The target is bacterial large ribosomal subunit protein uL18: MKRAQRQARIRGKISGTGQRPRLSVFRSGKHIFAQLINDEKGETLISGSDYDLKKGTKVERAGEVGEKLAASALKKKIKKAVFDRGGFRYHGRIKALAEGARKGGLEF

The starting binder is a nanobody, numbered sequentially like the target: QVQLQESGGGLVQAGGSLRLSCAKSGRKLVLMRMGWFRQAPGKEREFVAAIQLFDGSTNYADSVKGRFTILRDKGMNTAYLQMNSLEPEDTAVYYCAATSRFSDDNSDFDFWGQGTQVTVSS

Predicted complex (target, then binder):
Amino acid sequence: MKRAQRQARIRGKISGTGQRPRLSVFRSGKHIFAQLINDEKGETLISGSDYDLKKGTKVERAGEVGEKLAASALKKKIKKAVFDRGGFRYHGRIKALAEGARKGGLEF
Amino acid sequence: QVQLQESGGGLVQAGGSLRLSCAKSGRKLVLMRMGWFRQAPGKEREFVAAIQLFDGSTNYADSVKGRFTILRDKGMNTAYLQMNSLEPEDTAVYYCAATSRFSDDNSDFDFWGQGTQVTVSS
Repeated sequence: MKRAQRQARIRGKISGTGQRPRLSVFRSGKHIFAQLINDEKGETLISGSDYDLKKGTKVERAGEVGEKLAASALKKKIKKAVFDRGGFRYHGRIKALAEGARKGGLEF
Repeated sequence: QVQLQESGGGLVQAGGSLRLSCAKSGRKLVLMRMGWFRQAPGKEREFVAAIQLFDGSTNYADSVKGRFTILRDKGMNTAYLQMNSLEPEDTAVYYCAATSRFSDDNSDFDFWGQGTQVTVSS
């Protein structure tokens, strides 16, 4: 495959920068995980999960993950993101995480 | 930049086994999926196997199902390919690939290793 053809396929993906990292989310049956990624450097700036959260429903914990992730981002002067729901529907725990991140001050 | 280094390739007789390893180094990036591809001389690179690092779910090409097993390290930095019942058709350069994306699309790998040769003699 030629590089130009490969780059054209890659161009359709959501991509993040240091100033506006990609908020990538993953949900298993039991847990939720998220990270803020600078795709230009191939670097995770911040990550968070509900592995250590014991109270509340899965949805409530997902919101808490989002809020904590946003708080950490603001401490690093990251105020904006691009949301990458990764093929999950914007619903349930995915929505709760995103809403928590917005409540915590992250704009996307 | 993320660097991937394969090891464990070599020469093996048909019916034998090899275990490939792929280690991530370089930048602090949490990988979400790792996989293996292979390329025989004169052929296009083809998908072999992949694993979602967060939950361990796996995906295999039909040609290797039941013979190959992809495994992960809990540290999310290393993947292995256990190759059993090797056939001469498995001869190829094997490439490790990885991404930070949650995807089951085999075209979504962003980082690639240099490759390790596997040769299966009859």

All structures and effects described here are computed predictions, not measurements.

## Mutant 1: positions 29, 54, 55 and 102

The binder takes Leu29 to Glu, Phe54 to Arg, Asp55 to Trp and Phe102 to Leu. Leu29 rests against target Gly42 and Glu43. The other three touch target Phe26, with Phe54 also reaching His31, Phe33 and Tyr51. The set is likely detrimental to binding, relative to the starting design. No reliable pose emerges, and no single mutation can be blamed.

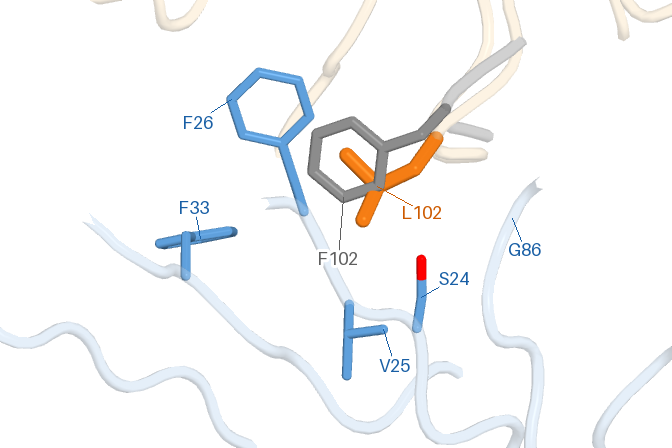
Phe102 to Leu, overlaid on the earlier pose near target Val25, Phe26 and Phe33, with the old side chain gray, the new one orange and target residues blue. In every panel, a dashed line is a polar contact in that particular model; the description keeps to bonds found in a majority of the models.

## Mutant 2: position 101

Arg101 to Gln changes a CDR3 residue that lies against target Lys13 and Arg22 despite their like charge, hydrogen-bonds to the Ile14 backbone and forms a salt bridge with Asp39. In the model, this seems to hurt binding. The pose becomes uncertain, perhaps because the shorter, neutral glutamine cannot supply the salt bridge.

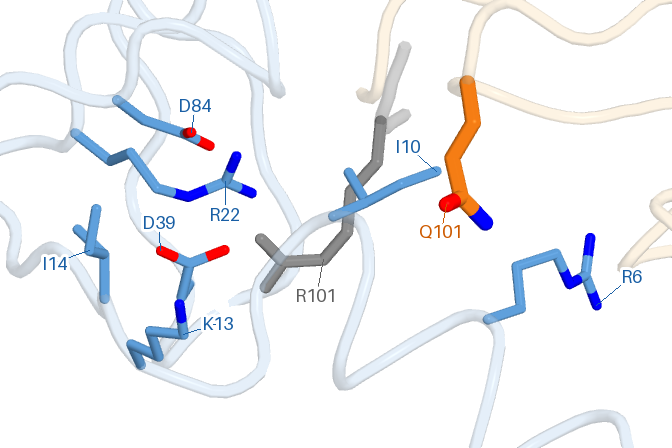
Arg101 to Gln, with target Lys13, Ile14, Arg22, Asp39 and Asp84.

## Mutant 3: positions 30, 99, 100 and 107

This mutant combines Val30 to Ile, Thr99 to Gln, Ser100 to Val and Ser107 to Thr. Val30 packs against target Phe33 and Thr44, and its backbone bonds to Gln35 and Thr44. Ser100 hydrogen-bonds to target Arg22, Ser107 grazes Arg9 and Lys13, and Thr99 has no stable partner. I'd call the combination a predicted loser for binding. It yields no dependable pose. Valine lacks the hydroxyl of Ser100, but that is only one possible cause.

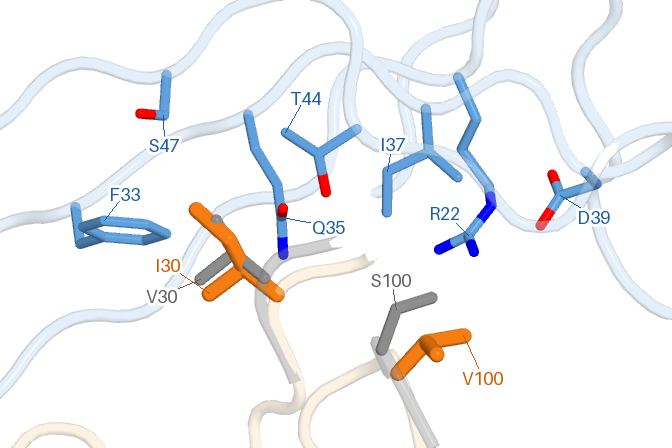
Val30 to Ile and Ser100 to Val, with target Arg22, Phe33, Gln35 and Thr44.

## Mutant 4: position 55

Asp55 to Met alters a CDR2 residue lying against target Phe26. Binding drops, per the model. Methionine might seem a natural partner for an aromatic ring, but the pose is too uncertain to explain the loss.

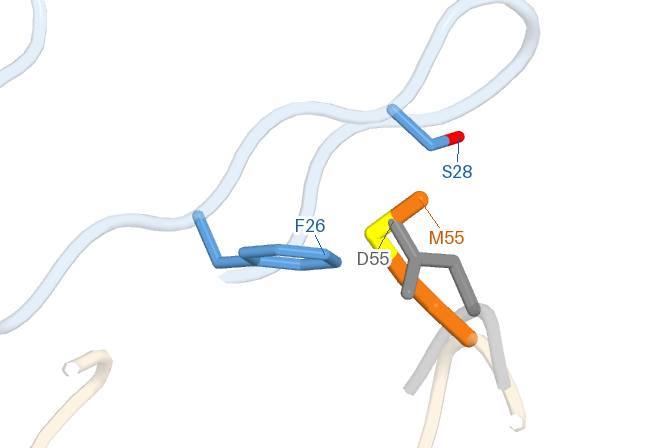
Asp55 to Met, with target Phe26 and Ser28.

## Mutant 5: position 102

Phe102 to Ser removes a CDR3 ring that packs against target Phe26. Predicted binding comes out much stronger than for the incumbent. Serine still touches Phe26 and adds a hydrogen bond to the target's Val25 backbone, while binder Gln52 now meets Phe26 too. A small polar residue probably lets the loop settle against the target strand. This mutant becomes the incumbent.

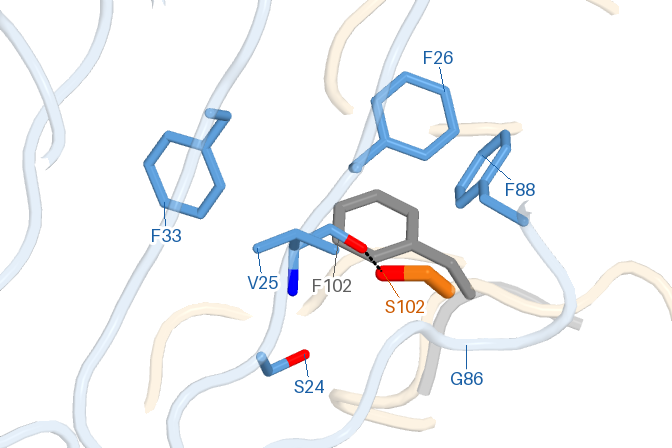
Phe102 to Ser, with target Ser24, Val25, Phe26 and Phe88.

## Mutant 6: positions 52, 55, 103 and 105

The mutations are Gln52 to Arg, Asp55 to Arg, Ser103 to Asn and Asp105 to Asn. Gln52 touches target Phe26, Asp55 touches Phe26 and Ser28, Ser103 brushes Gly86, and Asp105 has no lasting contact. The complex is expected to form far less readily. Arg52 loses target Phe26, Arg55 loses Ser28, and binder Phe54 leaves target His31. The added positive charge may suit this basic target poorly, though no mutation is isolated.

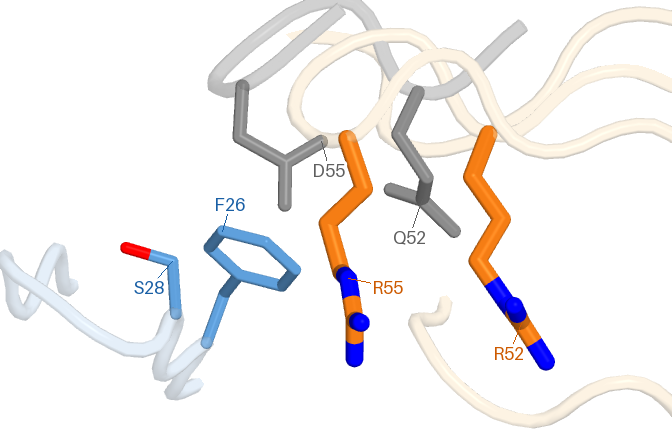
Asp55 to Arg and Gln52 to Arg, with target Phe26 and Ser28.

## Mutant 7: position 55

Asp55 to Gly removes the side chain lying against target Phe26 and Ser28. This is likely detrimental to binding. Glycine only skims Phe26. Since methionine also loses on its own, aspartate may offer a useful combination of modest size and negative charge.

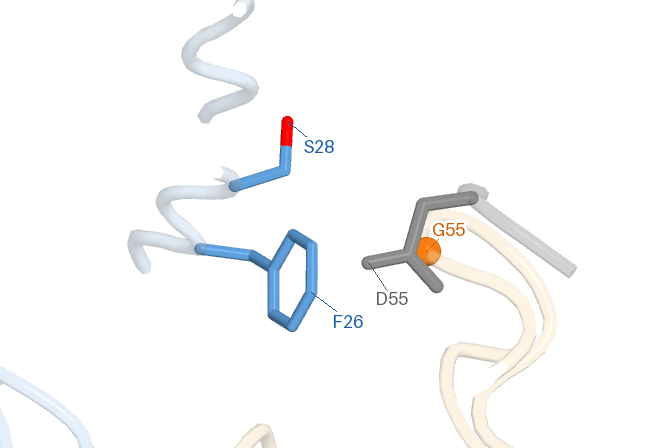
Asp55 to Gly, with target Phe26 and Ser28.

## Mutant 8: position 28

Lys28 to Gln changes a CDR1 residue whose backbone hydrogen-bonds to the backbone of target Thr44. It seems binding-neutral in the model. The bond persists, presumably because it needs no particular side chain, and binder Arg27 gains contact with target Lys41. The incumbent stays.

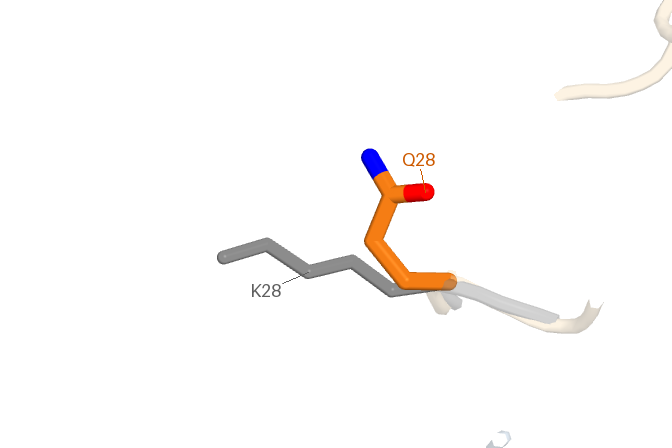
Lys28 to Gln, with no target residue near enough to draw.

## Mutant 9: positions 30, 32, 100 and 105

Here the binder takes Val30 to Gln, Met32 to Ile, Ser100 to Leu and Asp105 to Glu. Val30 engages target Phe33, Gln35 and Thr44, Met32 lies against Phe26 and Phe33, Ser100 bonds to Arg22, and Asp105 has no regular partner. I'd call this a heavy loser for predicted binding. The binder finds no convincing pose. As in mutant 3, position 100 loses its hydroxyl, which is suggestive but not proof.

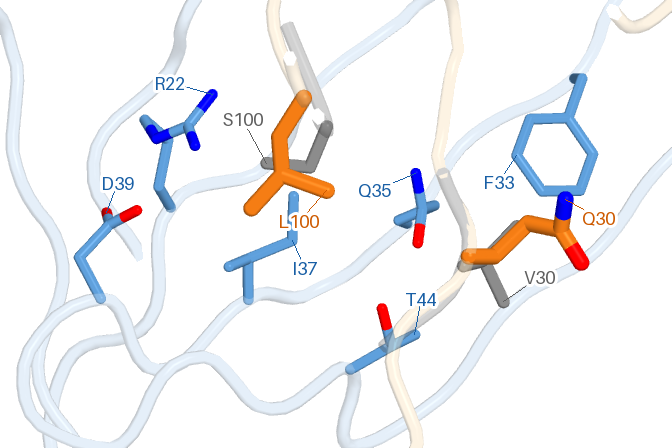
Val30 to Gln and Ser100 to Leu, with target Arg22, Phe33, Gln35 and Thr44.

## Mutant 10: position 110

Asp110 to Asn neutralizes a CDR3 residue that forms a salt bridge with target Lys13. Modelled binding holds steady. The bridge disappears, as does binder Arg101's packing against that lysine, so these contacts appear dispensable. The incumbent keeps Asp110.

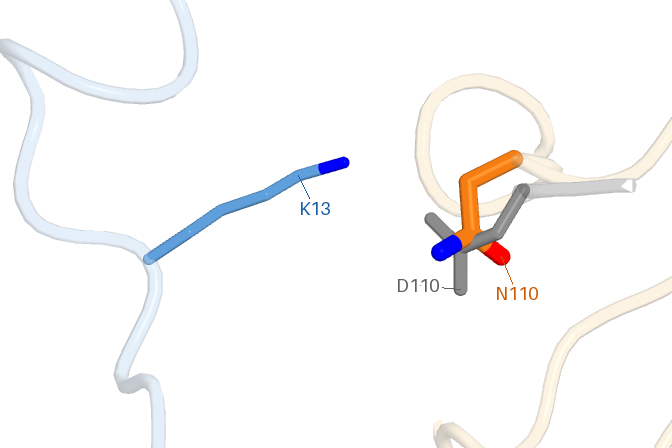
Asp110 to Asn, with target Lys13.

## Mutant 11: position 101

Arg101 to Ile replaces a residue that touches target Lys13 and Arg22, bonds to the Ile14 backbone and, in the incumbent, pairs with Asp84. Computed binding comes out far weaker. The binder adopts a different pose, with Ile101 against target Arg11 and Gly86. Taken with the glutamine result, this suggests that arginine's reach and charged tip anchor the loop.

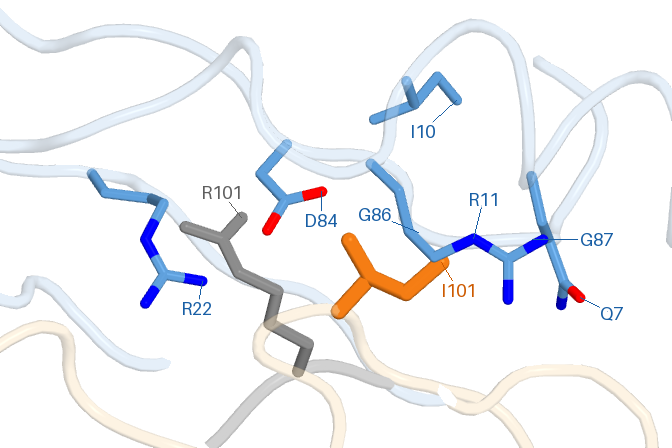
Arg101 to Ile, with target Arg11, Arg22, Asp84 and Gly86.

## Mutant 12: position 107

Ser107 to Asp puts a charge on a CDR3 residue that just brushes target Arg9. The complex is predicted to form about as readily. Aspartate does make a salt bridge with Arg9, but a peripheral ion pair may only repay the cost of shedding water. The mutation is not kept.

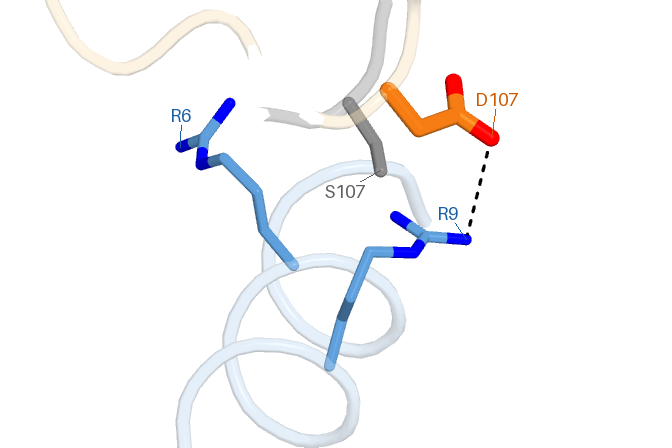
Ser107 to Asp, with target Arg6 and Arg9.

## Mutant 13: position 30

Val30 to Tyr enlarges the CDR1 residue that sits against target Phe33 and Thr44. This is likely neutral for binding. Tyrosine preserves the backbone bonds to target Gln35 and Thr44 and extends its packing to Gln35 and Ser47. There is apparently room for a ring, but the extra contact brings no clear gain, and the incumbent stays.

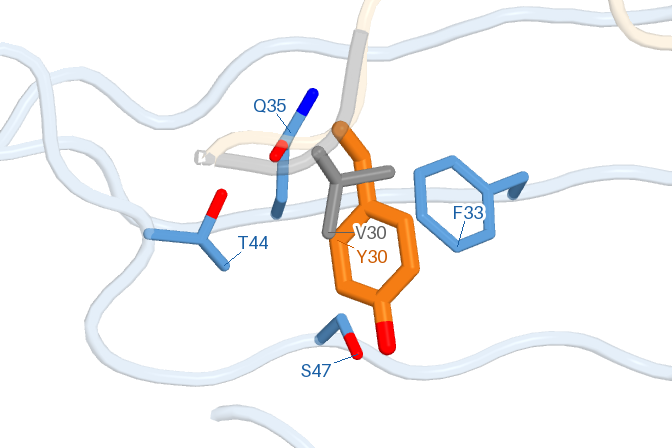
Val30 to Tyr, with target Phe33, Gln35, Thr44 and Ser47.

## Mutant 14: position 54

Phe54 to Trp enlarges a CDR2 ring touching target Phe26, His31 and Phe33. The prediction suggests a binding-neutral change. Tryptophan loses His31 but keeps both phenylalanines, so either ring seems to serve this aromatic patch. Phe54 remains.

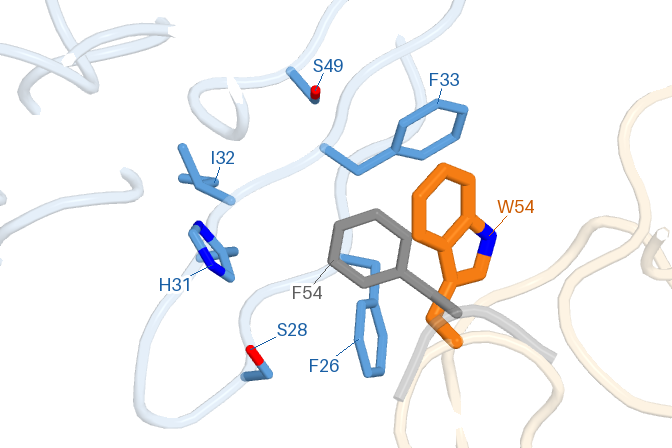
Phe54 to Trp, with target Phe26, His31 and Phe33.

## Mutant 15: position 30

Val30 to Ile, now alone, adds one carbon to the residue packed against target Phe33 and Thr44. I'd call it a predicted winner for binding. The partners and backbone bonds are unchanged, so the contacts do not explain the gain, though isoleucine may fit more snugly. The same mutation was part of mutant 3, showing that a losing set can hide a useful member. This is the new incumbent.

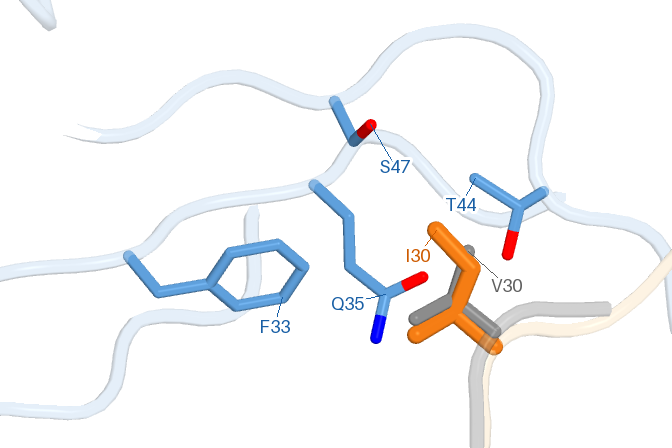
Val30 to Ile, with target Phe33, Gln35, Thr44 and Ser47.

## Mutant 16: position 100

Ser100 to Thr adds a methyl group to the CDR3 residue that hydrogen-bonds to target Arg22. Binding stays level, per the model. Threonine retains that bond, packs against target Ile37 and bonds through its backbone to Ser24. Keeping the hydroxyl may be why it is tolerated, but the incumbent is unchanged.

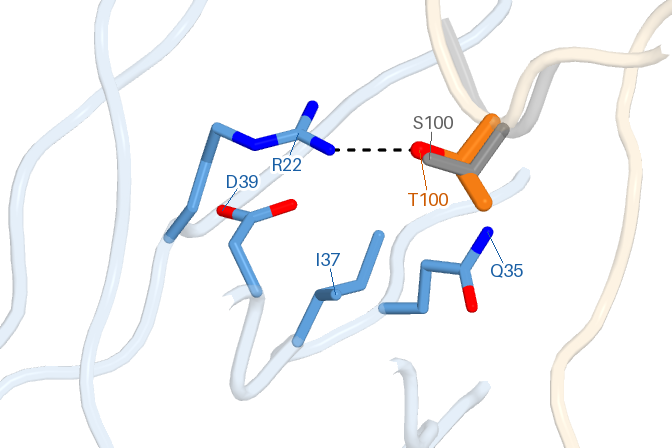
Ser100 to Thr, with target Arg22, Gln35 and Ile37.

## Mutant 17: positions 32, 100, 108 and 111

This mutant combines Met32 to Asn, Ser100 to Thr, Asp108 to Met and Phe111 to Tyr. Met32 touches target Phe26 and Phe33, Ser100 bonds to Arg22, Asp108 pairs with Lys13, and Phe111 has no consistent contact. Predicted binding comes out stronger than for the incumbent.

Asn32 only grazes target Phe26, Thr100 repeats its contacts from mutant 16, Met108 trades the salt bridge for packing against Lys13, and Tyr111 brushes Gly42. Binder Arg27 also meets target Lys41, and Ser102 reaches Phe88. Thr100 was neutral alone, so the gain probably involves the other mutations, though none can be singled out. All four are kept.

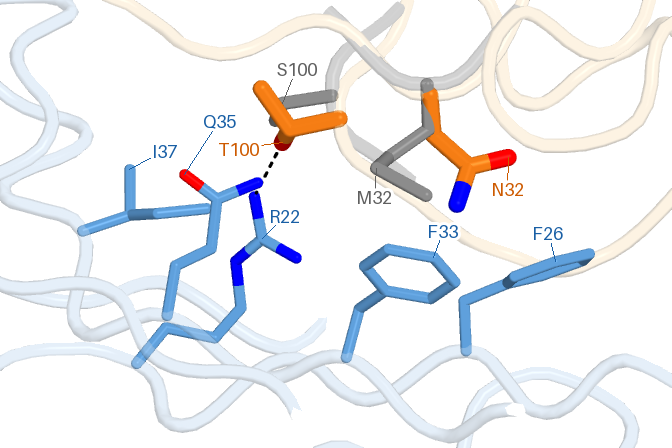
Ser100 to Thr and Met32 to Asn, with target Arg22, Phe26, Phe33 and Ile37.

## What the target asks of a binder

Mutant 17 is the best design overall, with a confidently modelled interface and predicted binding far above the start. It carries Ile30, Asn32, Thr100, Ser102, Met108 and Tyr111.

Its sequence is: QVQLQESGGGLVQAGGSLRLSCAKSGRKLILNRMGWFRQAPGKEREFVAAIQLFDGSTNYADSVKGRFTILRDKGMNTAYLQMNSLEPEDTAVYYCAATTRSSDDNSMFDYWGQGTQVTVSS

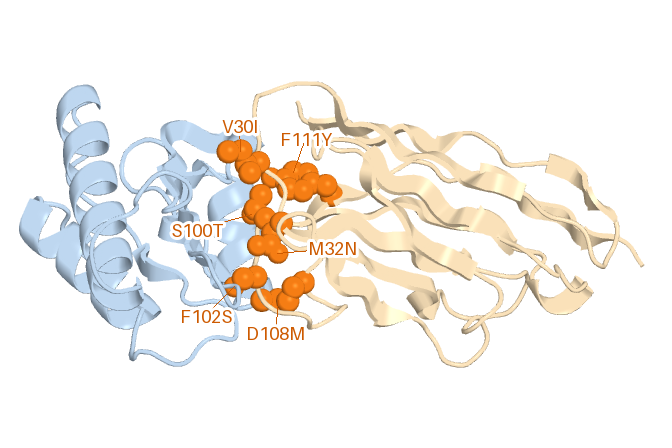
The final complex, with the target pale blue, the binder pale orange and side chains that differ from the start as orange spheres.

In CDR3, the predictions favor a hydroxyl at 100 facing target Arg22, arginine at 101 reaching Asp84 and the Ile14 backbone, and a small polar serine at 102 against Val25 and Phe26. In CDR1, they favor isoleucine at 30, with the backbone at 28 and 30 bonded to target Thr44. In CDR2, they support an aromatic at 54 against target Phe26 and Phe33, with Asp55 retained.

They argue against replacing Arg101 or restoring a bulky ring at 102 and, more tentatively, against removing the hydroxyl at 100 or adding arginines to CDR2. Extra ring size at 30 or 54 and salt bridges from 107 or 110 make little predicted difference.